Designing an antibody Fv against a bacterial HPr domain-containing protein

The target, a bacterial HPr domain-containing protein: MSAAPTVEKQFTVRSELGLHARPAGRLASIAGRFECEITLGRGDEWVSGSSVLSILCLAAIQGTTLRVRAIGADAEQAVMELGALIESEDDEANSGSA

The starting Fv, numbered sequentially along each chain: VH: QVQLQESGPGLVKPSETLSLTCTVSGGSISSGYYLWGWIRQPPGKGLEWIGSILQGVAPFYNPSLKSRVTISVDTSKNQFSLKMNSMTAADTAVYYCARTELIATRGSGARLIASLDYWGQGTLVTVSS VL: QSALTQPPSVSGAPGQRVAISCTGSSANIGGEDFIHWYQQLPRTAPKLLIYGYNKRPSGVPDRFSGSQSGTSASLVITGLQPEDEADYFCQSLDVNSGIEVFGTGTKVTVL

Here is the predicted structure of the unmutated complex.
């Protein structure tokens, strides 16, 4: 919340199934690895990037524009990695789907 | 059409670990819009949520039980399980497995309907020496 | 996490109206959290009765209705029938934490 670096970028949901529980879980897991505060925004609604259920509340279908905001030491890395996941297709080929 | 069935021992000795399994039929445990959970009810008393799991995500636990509870999923058997360590007489209860359906309500803000739509019949677990 | 508060019992004659309150606090009912209701007939598992504060699953009669304002909810049974004698529980899930909490339960007695 202070003067710490803030990075914010927009990304588009590409998965035909939207940001359902599995990609939401991956987002929350990855967000938890960074040393920064991460939030996801849809319009004026902002939720914690570390909460799977809060991410699902965004109801982000294919084509939805989400903003990723990160505040902290590794904020730029966090935004880029989360953004890549948001824009990935839901085509994982192996046991990760289990 | 979905059905849930608890299985496991009805009697557990004090200090031992309870192990219960819930078998899901008529639907897939791997579906991305359900939590799979455990609830207990001591005889004559109310319902206490123990924990829930979203497949592929770390489980959610009741903070008062978290130190001794583990919930896990076995997708190959379409089952999820409860382990509860250090059982005492106070843990005697009917144990239910249940499914929480997650419905995102687009257009009404960031809201999530999360209701327990299917329940198992319950299994009594008695903790006694 | 504390339980949602419900009256221990309510009663009514057949055909009458009864109401069951469910009261939480900001600590266990967030501004975006729905209240759901479950009916538990004697010696049976609970069954979903009302979800999303006011929606009925298929097969639930329209004499059951729900409402919610902030952290408080109400279940209303009109035209009370003998088979409505049961325990009723409210429940909510905190979207941020994933923690679920049940109400203390209300026994409905049909006189």
């Amino acid at each position: 919340m202070s003067a710490a670096p803030t990075v914010e970028k927009q990304f588009t949901v590409r998965s035909e199934l939207g940001l359902h529980a599995r990609p939401a879980g991956r987002l929350a897991s990855i967000a938890g690895r960074f040393e920064c505060e991460i939030t996801l925004g849809r319009g004026d609604e902002w939720v914690s990037g570390s909460s799977v259920l809060s991410i699902l509340c965004l109801a982000a279908i294919q084509g939805t524009t989400l903003r990723v905001r990160a505040i902290g030491a590794d904020a730029e890395q966090a935004v880029m990695e989360l953004g890549a996941l948001i824009e990935s297709e839901d085509d994982e080929a192996n046991s990760g789907s289990a | 059409q979905v059905q849930l069935q608890e299985s496991g021992p009805g009697l557990v000795k004090p200090s031992e670990t309870l192990s219960l399994t819930c078998t899901v039929s008529g639907g897939s445990i791997s579906s991305g819009y359900y939590l799979w959970g455990w609830i207990r009810q001591p005889p004559g008393k109310g319902l206490e949520w123990i924990g829930s799991i979203l497949q592929g995500v770390a489980p959610f636990y009741n903070p008062s039980l978290k130190s001794r509870v583990t919930i896990s999923v076995d997708t190959s058997k379409n089952q999820f399980s409860l382990k509860m360590n250090s059982m005492t007489a106070a843990d005697t209860a009917v144990y239910y497995c249940a499914r929480t359906e997650l419905i995102a309500t687009r257009g009404s803000g960031a809201r999530l309907i999360a209701s327990l739509d299917y329940w198992g019949q319950g299994t009594l677990v008695t903790v006694s020496s | 996490q504390s339980a949602l508060t419900q009256p221990p019992s309510v009663s009514g004659a057949p055909g009458q109206r009864v109401a069951i309150s469910c009261t939480g606090s900001s600590a266990n009912i967030g501004g975006e959290d729905f209240i759901h209701w479950y009916q538990q007939l004697p010696r049976t598992a609970p069954k979903l009765l009302i979800y999303g504060y006011n929606k009925r699953p298929s097969g639930v009669p329209d004499r059951f209705s729900g409402s919610q304002s902030g952290t408080s909810a109400s279940l209303v049974i009109t035209g009370l029938q003998p088979e409505d004698e049961a325990d009723y529980f409210c429940q909510s899930l905190d979207v941020n934490s994933g923690i679920e909490v049940f109400g203390t339960g209300t026994k409905v007695t049909v006189l």

Nothing here is measured in a lab: the structures are predicted, and each effect is judged by how the prediction model scores the interface.

1. What do heavy-chain L54D in CDR-H2 and R106N in CDR-H3 do? The variant badly underperforms in silico, so the starting design remains the parent. L54 rests against target A21 and R106 grazes target R42, but the variant cannot be placed reliably. Putting a charge on a nonpolar contact is a plausible cause.

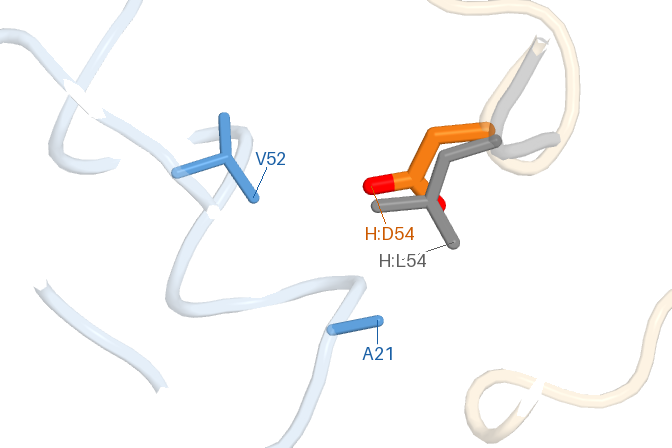
Heavy-chain L54D overlaid on the parent's pose, with the old side chain gray, the new one orange and target A21 and V52 blue. The close-ups each come from a single predicted structure, whose polar contacts are dashed; the discussion ignores those that don't recur across predictions.

2. How do heavy-chain Y33V in CDR-H1 and R106V fare? They are about level by the score, and the parent stays. V33 gives up tyrosine's contact with target H20, V106 only brushes target A59, and heavy-chain L54 gains target V52. Loss and gain may cancel.

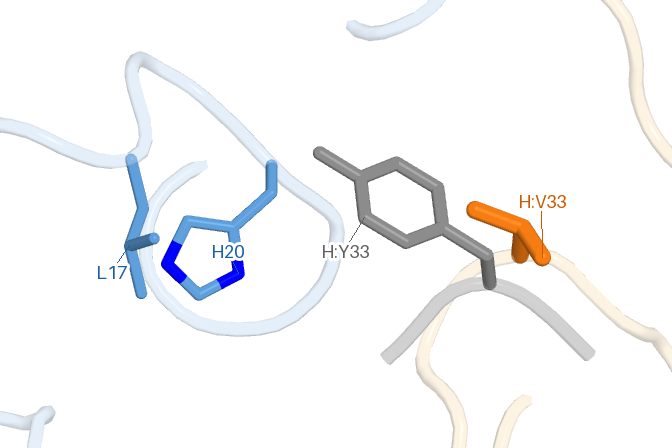
Heavy-chain Y33V beside target L17 and H20.

3. What about the aromatic mutations heavy-chain A104Y and R111W in CDR-H3? Little changes in silico, and neither is kept. Y104 lies against target L56 and C57, where alanine only skims L56 and A59. However, W111 finds no lasting partner and heavy-chain A110 loses target C57, perhaps offsetting the new packing.

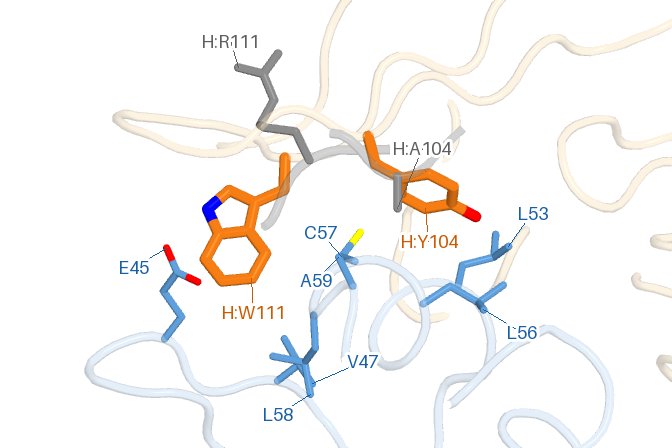
Heavy-chain A104Y and R111W near target L56, C57 and A59.

4. What happens with heavy-chain G32Y in CDR-H1 and light-chain E32R in CDR-L1? This variant is superior by the score and becomes the parent. Glycine hardly reaches target A21, whereas Y32 meets target H20 and R22. Light-chain R32, replacing a glutamate with no stable contact, hydrogen-bonds to the target W46 backbone and leans on C57. Heavy-chain R106 also bonds to the target A59 backbone. Either mutation could be responsible.

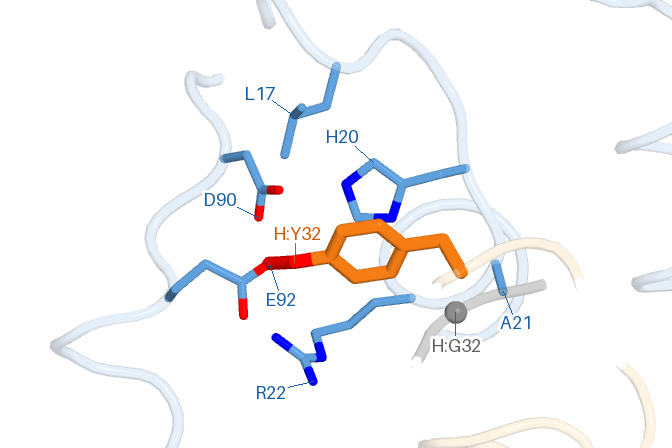
Heavy-chain G32Y with target H20, A21 and R22.

5. How does heavy-chain A104Y do alongside A110R, also in CDR-H3? The pair underperforms in silico and is dropped. Y104 trades target A59 for L56 and C57, while R110 loses alanine's fit against target E45 and C57. The hydrogen bonds to target W46 and A59 go too, though one to L58 appears. Since Y104 is tolerated in variant 3, arginine's bulk seems the likelier problem.

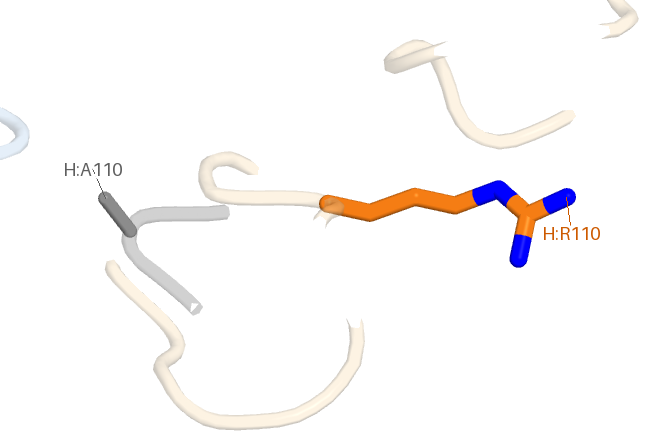
Heavy-chain A110R, with the parent overlaid on the variant's pose.

6. What if heavy-chain Y32G restores glycine and A104P puts proline in CDR-H3? The variant outperforms the parent in silico and replaces it. Position 32 surrenders target H20 and R22, and heavy-chain V57 loses target V52, but P104 holds target A59 and adds L56. Proline may steady the loop against this nonpolar patch, although its effect is not isolated.

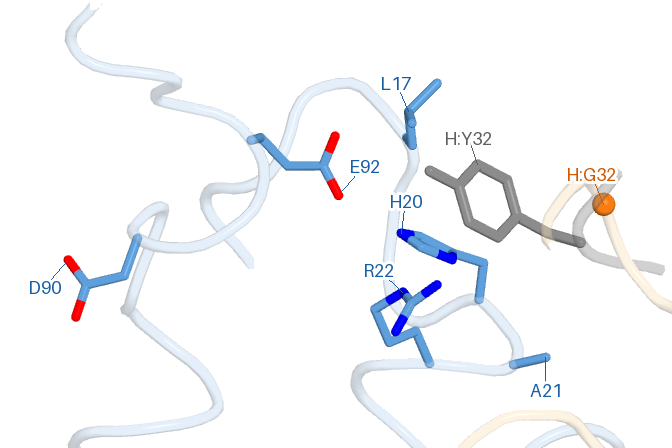
Heavy-chain Y32G with target H20, A21 and R22.

7. What follows from heavy-chain L54P in CDR-H2 and L102F in CDR-H3? The result is far inferior by the score, so the parent stands. P54 loses leucine's hold on target A21 and V52. F102 keeps target L53 and adds C57, but light-chain L93 leaves target L53 and light-chain N96 loses its bond to target S51. Proline may distort its loop, or phenylalanine may crowd its neighbours.

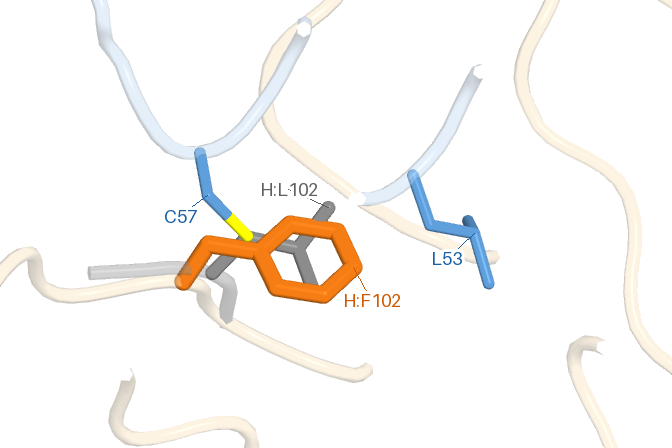
Heavy-chain L102F near target L53 and C57, with the parent overlaid on the variant's pose.

8. What does heavy-chain G32D do alone? It outperforms the parent in silico and is carried forward. Where glycine merely grazes target A21, aspartate sits against target H20 and hydrogen-bonds to it. The gain belongs to this mutation, probably because a short carboxylate is a good partner for histidine.

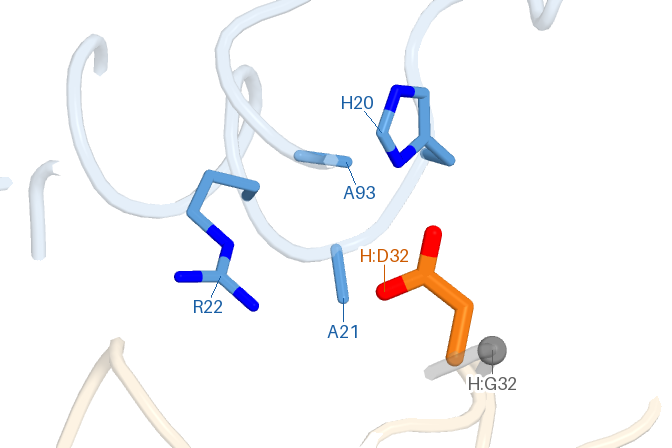
Heavy-chain G32D beside target H20, A21 and R22.

9. How does CDR-H3 take heavy-chain G109E and A110W? The variant underperforms by a wide margin in silico and is discarded. W110 keeps target E45 and C57, adds V47 and L58, and hydrogen-bonds to E45. Yet E109 loses glycine's backbone bond to target E45, and light-chain R32 loses its bond to target W46. Repulsion between glutamates or crowding by tryptophan could outweigh the extra contacts.

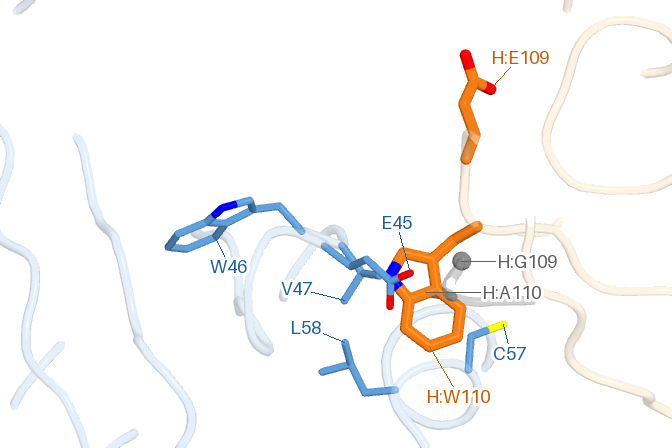
Heavy-chain G109E and A110W with target E45, W46, V47, C57 and L58.

10. What is the effect of heavy-chain L54H? It is inferior by the score, and leucine stays. Leucine nestles against target A21 and V52, while histidine only skims A21 and R22. Gains elsewhere, including heavy-chain L102 on target L53, do not compensate. This spot appears to prefer an aliphatic side chain, consistent with the aspartate and proline variants.

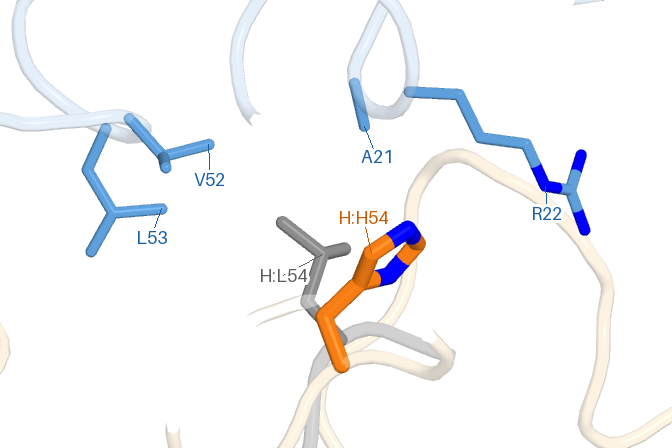
Heavy-chain L54H near target A21, R22 and V52.

11. What does heavy-chain A110P bring? By the score it is greatly inferior, so alanine remains. Proline meets the same target residues, E45 and C57, so its own contacts do not explain the result. Elsewhere, heavy-chain L54 and P104 lose target V52 and A59 respectively, and light-chain R32 loses target C57. A constrained backbone may shift the whole fit.

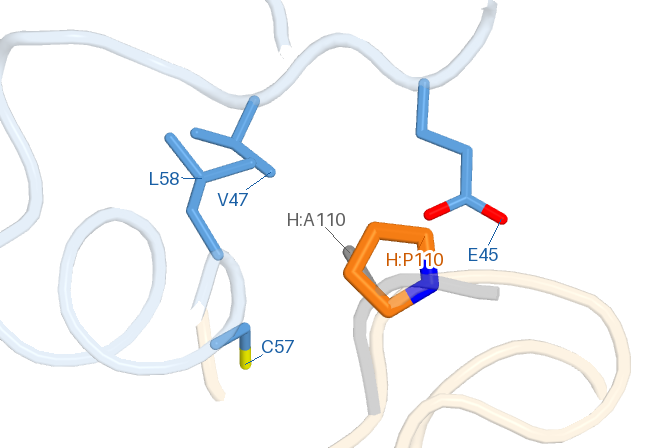
Heavy-chain A110P with target E45, V47, C57 and L58.

12. How about heavy-chain G56N in CDR-H2 with A110K? These underperform heavily in silico and are left behind. N56 loses glycine's faint touch on target R22, and K110 loses target E45 and C57. Heavy-chain G109 and light-chain R32 also lose their bonds to target E45 and W46. Position 110 again looks restrictive, though G56N may contribute.

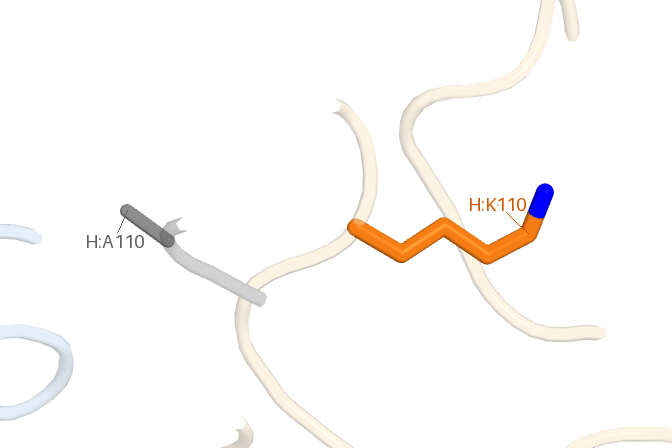
Heavy-chain A110K, with the parent overlaid on the variant's pose.

13. Where do heavy-chain P104I and R111F lead? To a variant far inferior by the score, leaving the parent unchanged. I104 exchanges target A59 for L56 and C57, while F111, like arginine, scarcely reaches C57. Heavy-chain R106 gains a salt bridge to target E45, but heavy-chain Y33 loses target H20 and L56, and heavy-chain L54 loses target V52. A rearranged CDR-H3 may pull the other loops away.

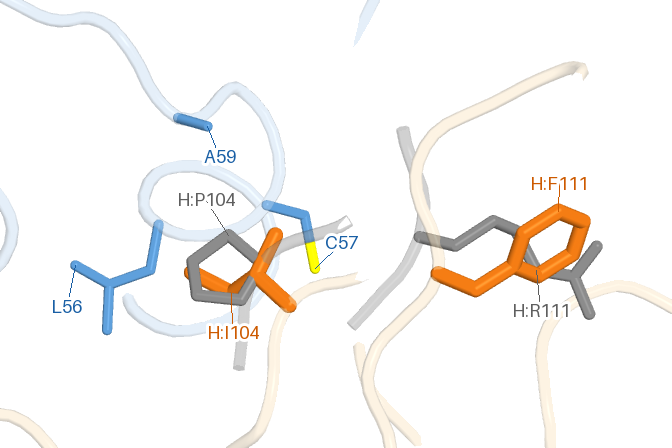
Heavy-chain P104I and R111F near target L56, C57 and A59.

14. What comes of heavy-chain Y33L and R106F? The variant is superior by the score, and both are kept. L33 retains target L56 but releases H20. Where arginine only brushes target A59 and I61, F106 settles against target R42, E45 and L58, plausibly covering their nonpolar carbons. Heavy-chain D32 moves its hydrogen bond from target H20 to the A21 backbone. The two mutations' contributions cannot be separated.

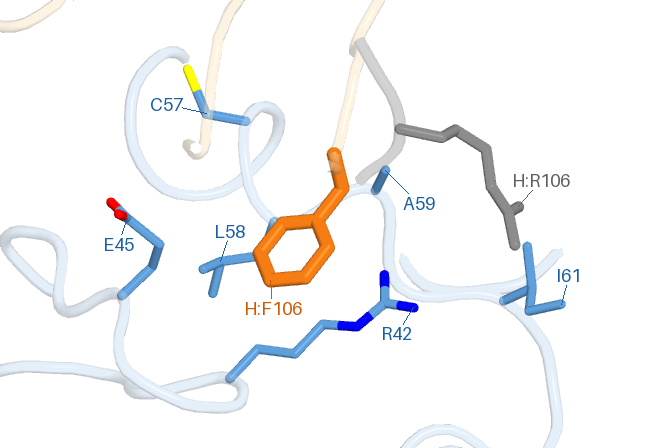
Heavy-chain R106F with target R42, E45, L58, A59 and I61.

15. What happens with heavy-chain R111W and light-chain R32F? The pair underperforms sharply in silico and is not adopted. Position 111 still only grazes target C57, but F32 loses arginine's salt bridge to target E45, its bond to the W46 backbone and its packing on C57. With W111 tolerated in variant 3, these losses are the likelier cause.

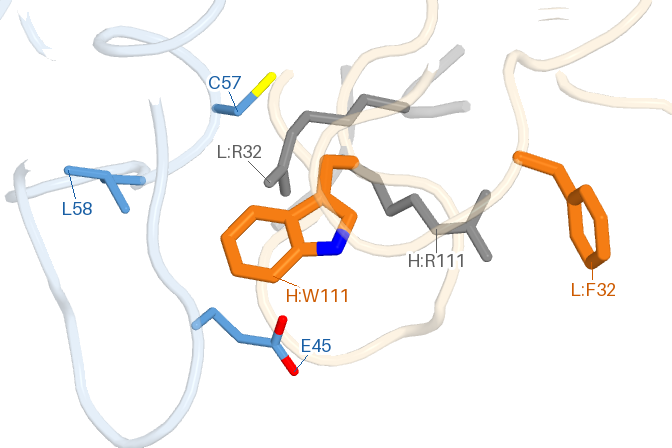
Light-chain R32F and heavy-chain R111W near target E45, C57 and L58, with the parent overlaid on the variant's pose.

The best design is variant 14, far superior to the start by the score, with a confidently predicted interface. It carries heavy-chain G32D, Y33L, A104P and R106F, plus light-chain E32R.

Its sequence: VH: QVQLQESGPGLVKPSETLSLTCTVSGGSISSDLYLWGWIRQPPGKGLEWIGSILQGVAPFYNPSLKSRVTISVDTSKNQFSLKMNSMTAADTAVYYCARTELIPTFGSGARLIASLDYWGQGTLVTVSS VL: QSALTQPPSVSGAPGQRVAISCTGSSANIGGRDFIHWYQQLPRTAPKLLIYGYNKRPSGVPDRFSGSQSGTSASLVITGLQPEDEADYFCQSLDVNSGIEVFGTGTKVTVL

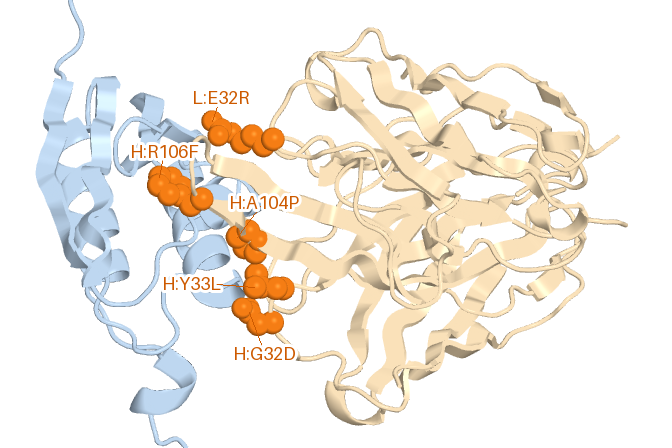
The final complex, with the target pale blue, the binder pale orange and side chains that differ from the start as orange spheres.

What does this target want from a binder? The predictions favor nonpolar cover for its helical residues: heavy-chain L54 on target A21 and V52, and heavy-chain L33 and P104 on target L56. Heavy-chain V57, F60 and L112 and light-chain L93 and V95 surround target V52 and L53, while light-chain N96 hydrogen-bonds to target S51 and S54, though these binder positions go untested.

Around that core, they favor aspartate at heavy-chain 32 for target H20 and A21, and arginine at light-chain 32 for target E45 and the W46 backbone. An aromatic ring at heavy-chain 106 appears to suit target R42, E45 and L58. Of the retained mutations, only the aspartate is tested alone.

The predictions also favor keeping a small alanine at heavy-chain 110, since variants with arginine, lysine, tryptophan or proline there all underperform. They argue against polar residues or proline at heavy-chain 54 and, less directly, against replacing heavy-chain P104 or light-chain R32. Bulk that adds local contacts while displacing established ones is best avoided.